The site on the bacterial plasmid stabilization protein posed a mixed chemical problem: its helices carried many acidic side chains, which are costly to remove from water, next to aromatic and aliphatic groups that favor burial. A nanobody was varied against this surface, each design being made from and compared with the best sequence so far, called the parent sequence. All structures and binding effects described here were computed, and none was measured.

Target sequence: MEFEFHPAAEAEYEEAARRYDQVSPELGDRFVAEIESAVGRVCHNPDWFRKLTPRVRRCLVRTFPYGLLFEADAGRIVIVAVMHLHRHPDYWKCRSAEGGKP

Starting nanobody sequence: QVQLVESGGGLVQAGGSLRLSCTASGRTRLIFYMAWFRQAPGKEREFLATVQNTAGTTYYMDSVKGRFTISRDKGKNTVYLQMDSLKPEDTAVYYCTARKLTRPYFDYWGQGTQVTVSS

Predicted starting complex, target first:
């Protein structure tokens, strides 16, 4: 299954990874490994994850307080957010395919 | 940014072996895959092998499977390509490449190192 990141999700991932790395290199490594594992699970069986909206599903990242929010269409995955779970649940909705299209 | 520097290319006789190295520098934590490509004169670039940076999982094209081995040294941000049983058709410029998790392509490329296999 092919996947890509919305630019805002890329920025969220990179910032979160940077913050954990500043705590320790080991924690940064663990965070990156858990994000990569979550992307793998999403790509393997995207329909396993319940929809939060008609188009967007969430995969919880293990160990860390993050979720991958994604859309799946026609064999392609778009990660729309790397969401810290304490953020407002709707902040990412402008990024969905309906809201994020040019 | 990520910078990639290859080394270890050279001239070798058919049947011989050569080990290429590639050292990554810069913002390397977010590299998802490192890979080797090659380009022979007059031909298109050819993907050869890749290693997933965190998990260490490898994949090889059939043309090199069993002869080439990709590996990495986590502590040095270095990937290797061990090339055994070399053939004259392996003559090419070999490129180290990298791909971030968040991007669909290998966007980072080294300068390349020449490998020449004489008969």
């Amino acid at each position: 299954m092919e996947f890509e990141f919305h630019p805002a999700a890329e920025a969220e991932y990179e910032e979160a990874a940077r913050r954990y790395d500043q705590v320790s290199p080991e924690l940064g490594d663990r965070f990156v490994a858990e994000i990569e594992s979550a992307v793998g699970r999403v790509c393997h069986n995207p329909d396993w994850f319940r929809k939060l909206t008609p188009r967007v599903r969430r995969c919880l990242v293990r160990t860390f307080p993050y979720g991958l929010l994604f859309e799946a269409d026609a064999g392609r995955i778009v990660i729309v957010a790397v969401m810290h779970l304490h953020r407002h649940p709707d902040y990412w909705k402008c990024r969905s395919a309906e809201g994020g299209k040019p | 940014q990520v910078q990639l520097v290859e080394s270890g290319g050279g001239l070798v006789q058919a049947g011989g072996s050569l080990r290429l190295s590639c050292t990554a520098s810069g913002r390397t934590r977010l590299i998802f895959y490192m890979a080797w490509f090659r380009q022979a004169p007059g031909k298109e670039r050819e993907f050869l092998a890749t290693v997933q940076n965190t998990a260490g999982t490898t994949y090889y094209m059939d043309s090199v499977k069993g002869r080439f081995t990709i590996s990495r040294d986590k502590g040095k941000n270095t990937v290797y390509l061990q090339m055994d049983s070399l053939k004259p058709e392996d003559t090419a410029v070999y490129y180290c490449t990298a791909r971030k998790l968040t991007r669909p392509y290998f966007d980072y490329w080294g300068q390349g190192t020449q490998v020449t296999v004489s008969s």

Residues were numbered sequentially along each chain, without an antibody numbering scheme.

Changing the binder's Arg29 to Glu was predicted to impair binding severely. This CDR1 arginine had formed salt bridges with target Asp21 and Asp29 and rested against Gly28 and Val32. The variant could not be placed reliably, plausibly because the new carboxylate was repelled by the aspartates.

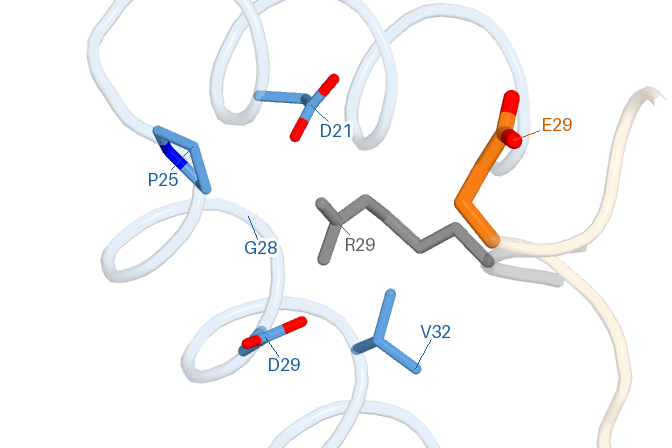
Arg29 to Glu is overlaid on the parent pose, with the old side chain gray, the new one orange, and target Asp21, Asp29 and Val32 blue. Throughout, dashed lines are the polar contacts of just the one model drawn; a bond that most other predictions lack is treated as absent in the text.

With Leu101 changed to Pro in CDR3, the nanobody was predicted to bind far more weakly. Leucine had nestled among target Phe3, Phe5, Tyr13, Glu36 and Val39, and no dependable complex emerged with proline. The shorter, cyclic residue probably covered this largely hydrophobic patch poorly or distorted the loop.

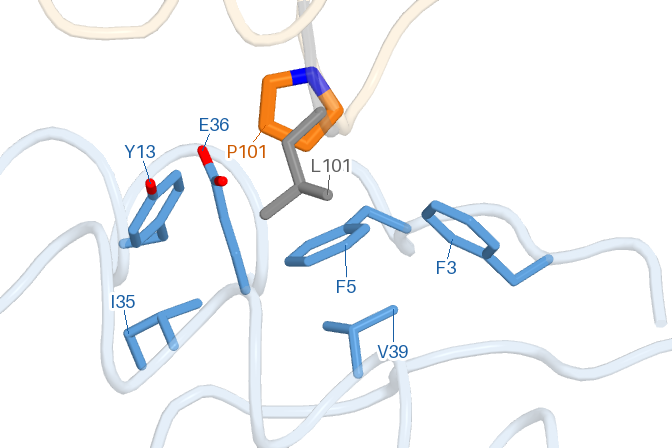
Leu101 to Pro is overlaid on the parent pose near target Phe3, Phe5, Tyr13 and Val39.

Thr54 to His in CDR2, together with Thr102 to Val in CDR3, was predicted to impair binding. Both new residues kept the earlier packing, but position 54 lost its hydrogen bond to target Glu36 and position 102 its bond to target Glu10. The salt bridge from binder Lys100 to Glu10 also disappeared, suggesting that packing alone served these carboxylates poorly.

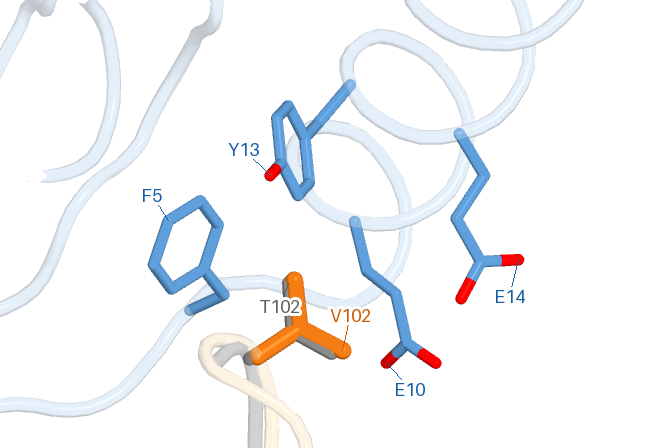
Thr102 to Val is shown with target Phe5, Glu10 and Tyr13.

A design combining Arg29 to Lys and Leu30 to Lys in CDR1 was predicted to bind much more weakly, and its placement was uncertain. Leu30 had lain against target Tyr13 and Glu14. A charge may have been unwelcome at that packing position, although the substitutions were not separated.

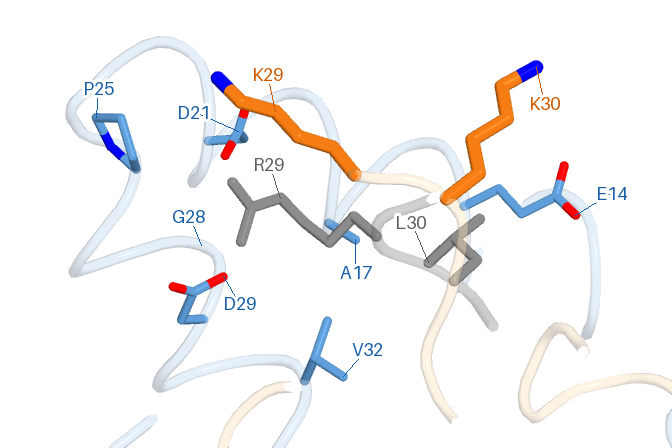
Arg29 to Lys and Leu30 to Lys appear with target Glu14, Asp21 and Asp29.

The binder substitutions Arg29 to Leu and Lys100 to Tyr were predicted to impair binding greatly. No trustworthy arrangement was found. Together they removed the charges that had paired with target Asp21 and Asp29 and with Glu10 and Glu14, respectively, a likely cost on so acidic a surface.

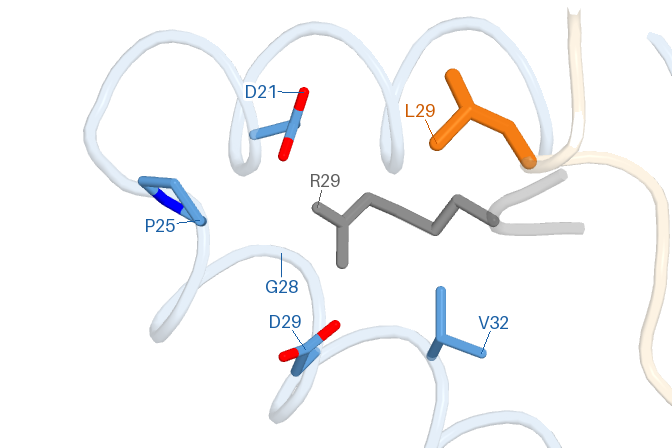
Arg29 to Leu is overlaid on the parent pose beside target Asp21, Asp29 and Val32.

Leu101 to Tyr in CDR3 left predicted binding about the same. Tyrosine kept leucine's contacts except that with target Tyr13, and the backbone of binder Thr102 gained a hydrogen bond to that of target Phe5, while some packing elsewhere was lost. The patch apparently accommodated an aromatic ring, but the parent sequence was retained.

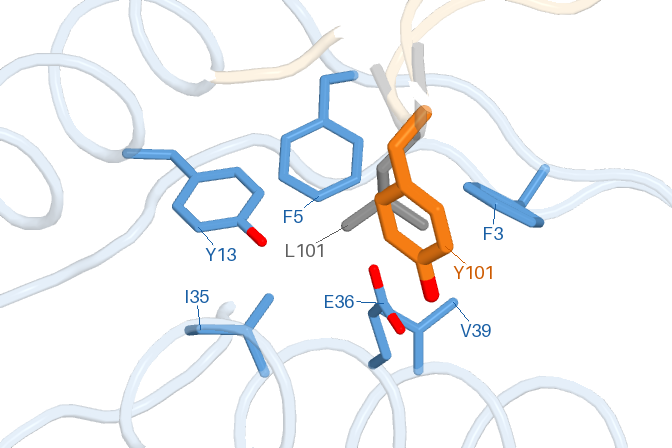
Leu101 to Tyr is shown among target Phe3, Phe5, Tyr13 and Val39.

With Phe32 to Tyr in CDR1 and Tyr105 to Glu in CDR3, the nanobody was predicted to bind more tightly. Binder Tyr32 stayed against target Glu36 but no longer touched Phe3, and position 105 had no stable target contact before or after. The contacts did not explain the gain. Both substitutions entered the parent sequence.

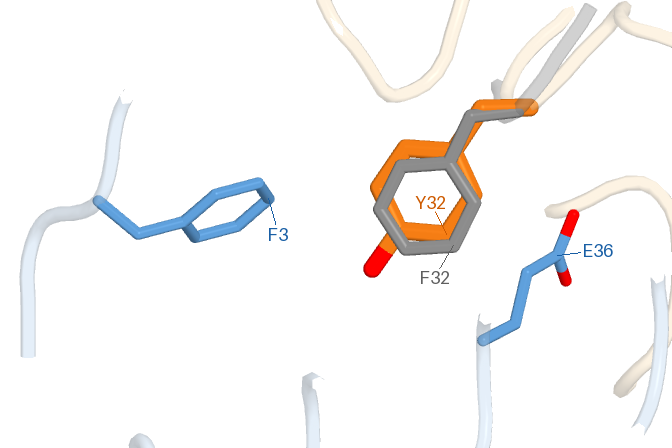
Phe32 to Tyr is shown with target Phe3 and Glu36.

Changing Leu101 to Met and Thr102 to Ile in CDR3 was predicted to impair binding sharply, leaving no reliable model of the complex. Thr102 had sat against target Phe5 and Tyr13 while hydrogen bonding to Glu10. Isoleucine lacks the necessary hydroxyl, and flexible methionine may also have fitted the hydrophobic patch less well than leucine.

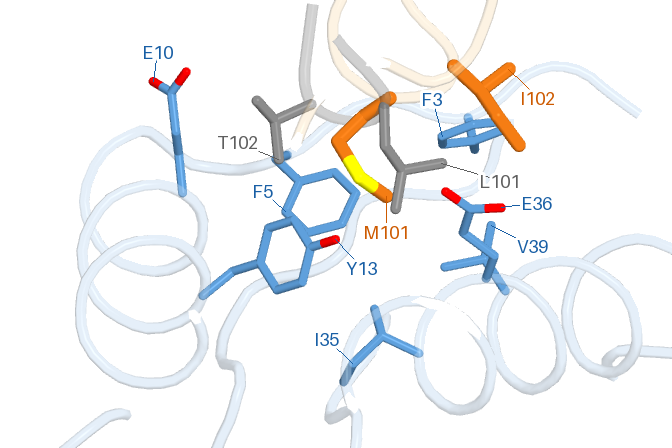
Leu101 to Met and Thr102 to Ile are overlaid on the parent pose near target Phe5, Glu10 and Tyr13.

Arg27 to Val and Tyr32 to Phe, both in CDR1, made little difference to predicted binding and were not kept. Valine removed a positive charge near target Arg18, and phenylalanine regained contact with target Phe3. Unless the effects cancelled, neither the nearby like charge nor the tyrosine hydroxyl mattered much.

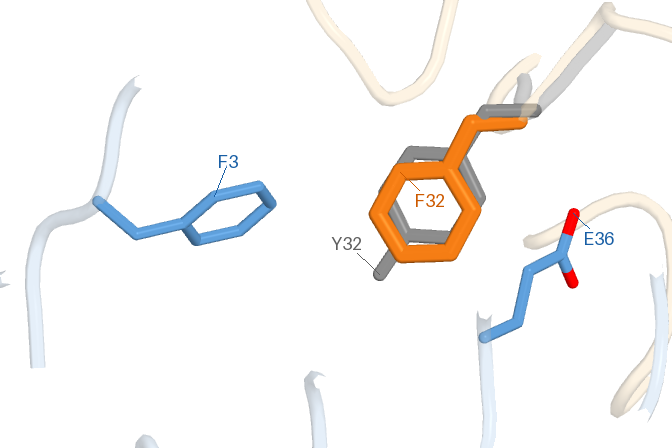
Tyr32 to Phe appears beside target Phe3 and Glu36.

A design carrying Arg27 to Gln and Arg29 to Asn in CDR1 was predicted to bind about as tightly as the parent sequence, which was retained. Gln27 only grazed target Glu14 and Arg18, while Asn29 touched target Val32 and lacked arginine's salt bridges. Relief of repulsion near Arg18 may have offset that loss, or the bridges may have contributed less than they appeared to.

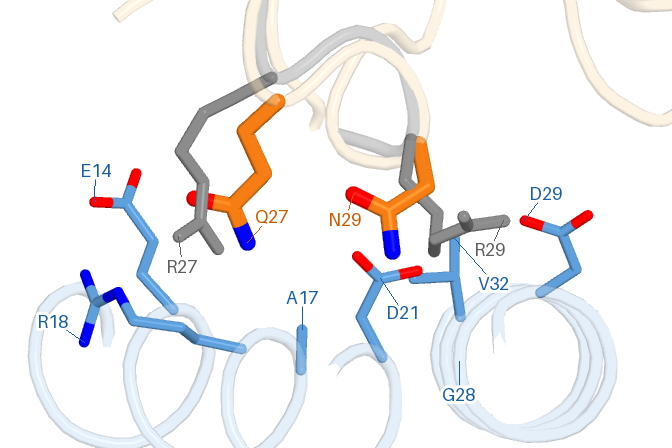
Arg27 to Gln and Arg29 to Asn are shown with target Arg18, Asp21, Asp29 and Val32.

Thr54 to Arg and Ala55 to Thr in CDR2 were predicted to improve binding, and both were carried forward. Where Thr54 had hydrogen bonded to target Glu36, arginine formed salt bridges with target Asp29 and Glu36 and lay across Val32 and Ala33. Its length and charge seemed suited to acids two helical turns apart. Position 55 made no lasting target contact, though its contribution could not be excluded.

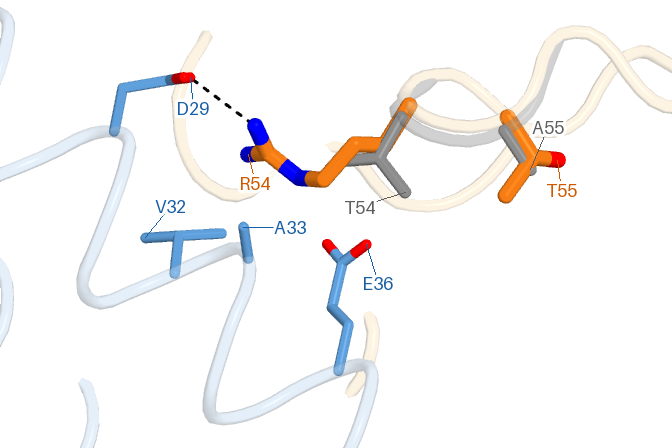
Thr54 to Arg and Ala55 to Thr appear with target Asp29, Val32, Ala33 and Glu36.

Predicted binding was essentially unchanged by Arg29 to Lys with Tyr32 to Phe in the binder, and neither was adopted. Lysine preserved the salt bridges to target Asp21 and Asp29 and the hydrogen bond to the Pro25 backbone, while phenylalanine still met Glu36. This tolerance pointed to Leu30 to Lys as the likelier cause of the earlier loss with paired lysines.

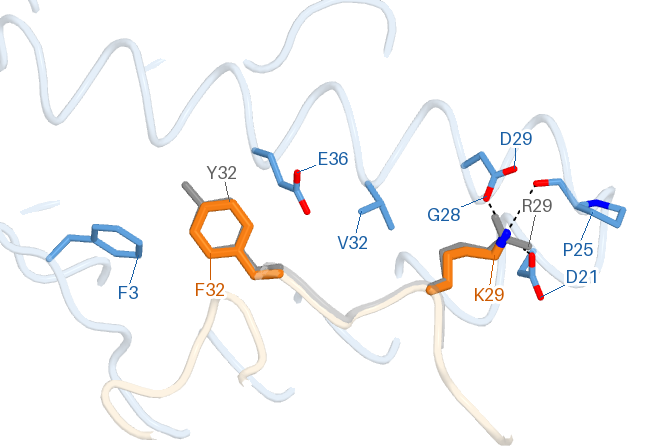
Arg29 to Lys and Tyr32 to Phe are shown with target Asp21, Pro25, Asp29 and Glu36.

The nanobody bearing Arg29 to Leu and Leu101 to Val was predicted to bind far more weakly and could not be positioned with confidence. Leucine offered no polar partner for target Asp21 and Asp29, and valine may have been too short to reach the patch around target Phe3 and Phe5. Either could have been responsible.

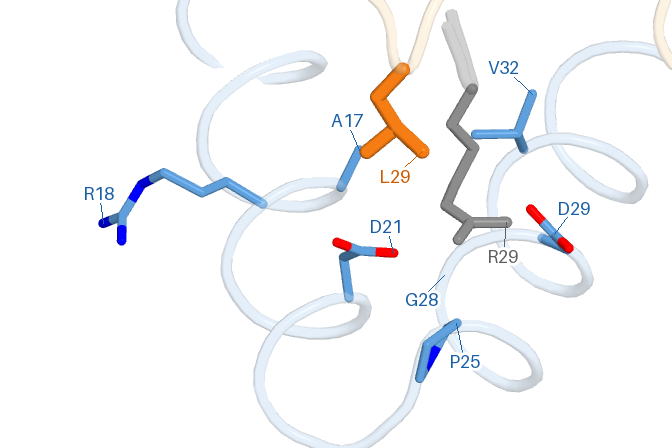
Arg29 to Leu appears near target Asp21, Pro25, Asp29 and Val32.

Tyr32 to Val with Arg54 to Lys in the binder was predicted to impair binding markedly. Both new side chains merely brushed target Glu36, and lysine, despite its charge, did not reproduce arginine's salt bridges. Binder Arg103 also lost its bridge to target Glu10. Losing the ring, the broad guanidinium group or both probably loosened the interface.

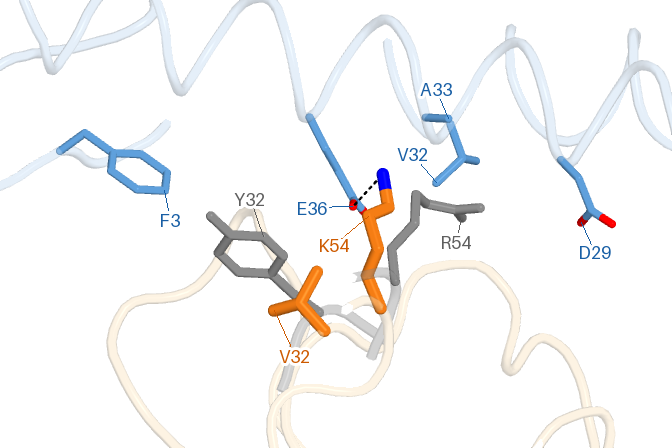
Tyr32 to Val and Arg54 to Lys are shown with target Phe3, Asp29, Ala33 and Glu36.

When Arg54 alone was changed to Tyr, the nanobody was predicted to bind much more weakly. Tyrosine leaned on target Glu36 but gave up the salt bridges and the packing against target Val32 and Ala33. Bulk apparently could not replace arginine's charge and shape.

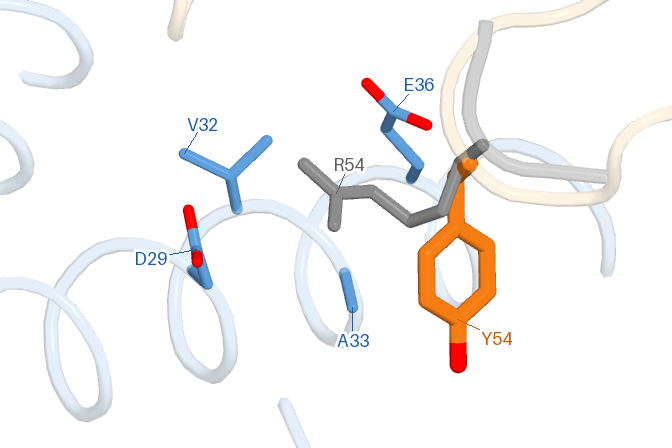
Arg54 to Tyr appears with target Asp29, Val32, Ala33 and Glu36.

Asn53 to Trp in CDR2 was predicted to improve binding and joined the parent sequence. Neither residue made a persistent target contact. However, binder framework residue Lys74 gained a salt bridge to target Asp29, and binder Arg27 ceased to touch target Arg18. Tryptophan may therefore have acted indirectly, by adjusting the loop or the nanobody's seating.

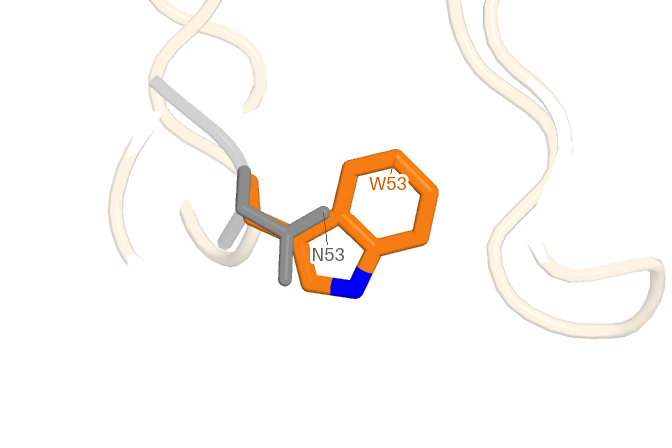
Asn53 to Trp is shown with no target residue close enough to be drawn.

Leu30 to Phe and Tyr32 to Asn in CDR1 were together predicted to impair binding severely. Phe30 kept contact with target Tyr13 and Glu14 and added Ala17, and Asn32 still touched Glu36. Binder Arg29, however, lost its hydrogen bond to target Pro25 and its packing against Pro25 and Asp29. The larger residue at 30 may have displaced the loop, or the smaller one at 32 may have supported it less well.

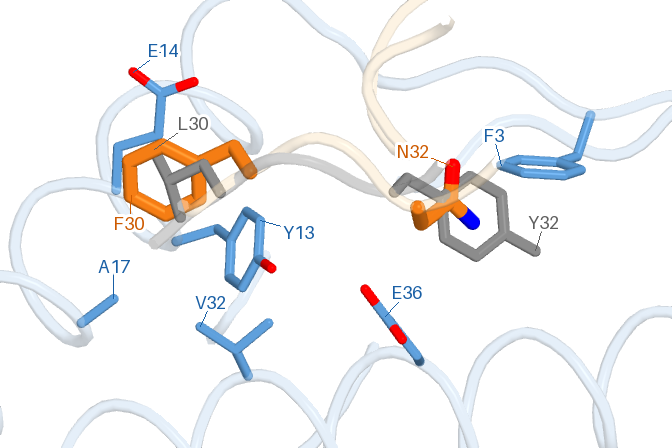
Leu30 to Phe and Tyr32 to Asn appear with target Tyr13, Glu14, Ala17 and Glu36.

With Arg54 changed to Ser, the nanobody was predicted to bind more weakly. Serine hydrogen bonded to target Glu36, as binder Gln52 now did, but arginine's salt bridges and packing were gone. These polar contacts may explain why the penalty was milder than with tyrosine.

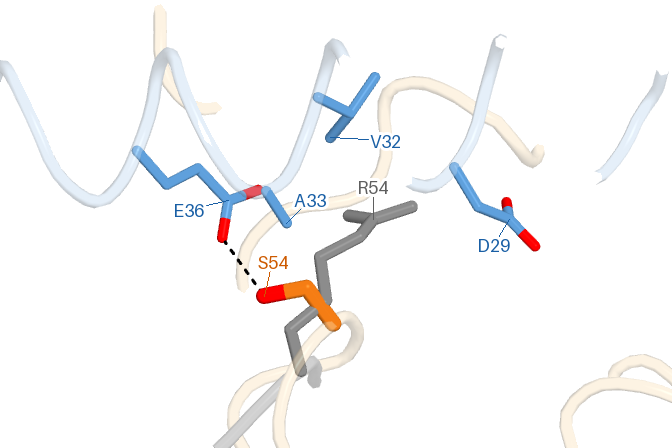
Arg54 to Ser is shown with target Asp29, Val32, Ala33 and Glu36.

The best design overall carried Phe32 to Tyr, Asn53 to Trp, Thr54 to Arg, Ala55 to Thr and Tyr105 to Glu. It was predicted to bind far more tightly than the starting nanobody, through a confidently modelled interface.

Final nanobody sequence: QVQLVESGGGLVQAGGSLRLSCTASGRTRLIYYMAWFRQAPGKEREFLATVQWRTGTTYYMDSVKGRFTISRDKGKNTVYLQMDSLKPEDTAVYYCTARKLTRPEFDYWGQGTQVTVSS

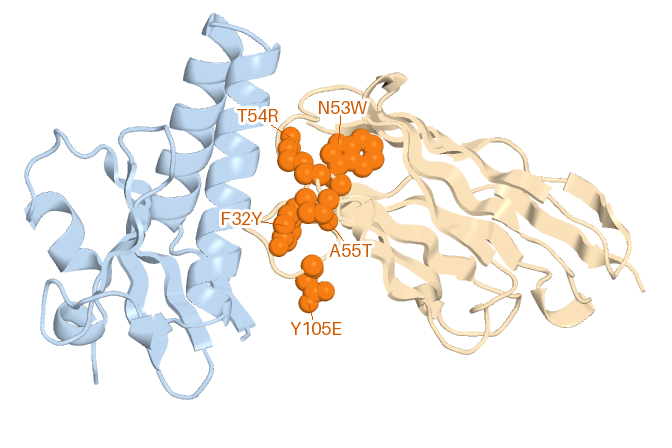
The final complex is shown with the target pale blue, the binder pale orange, and side chains that differ from the start as orange spheres.

Taken together, the predictions favored a binder that covered the target's hydrophobic patch and met the surrounding acids with basic or hydrogen-bonding groups. In CDR3, this meant Leu or Tyr at 101 against target Phe3 and Phe5, with Lys100, Thr102 and Arg103 engaging target Glu10, although those neighbors were never varied alone. In CDR2, it meant Arg at 54 spanning target Asp29 and Glu36, and Trp at 53, which came with a framework bridge from Lys74. In CDR1, the favored designs had Leu at 30, an aromatic ring at 32 and Arg at 29, where Lys or Asn was tolerated alongside a second substitution.

The predictions argued most directly against Glu at binder position 29, Pro at 101, and Tyr or Ser in place of Arg54. On the less specific evidence of paired substitutions, they also disfavored Leu at 29, Lys or Phe at 30, small residues at 32, His or Lys at 54, Tyr at 100, Met or Val at 101, and loss of the hydroxyl at 102.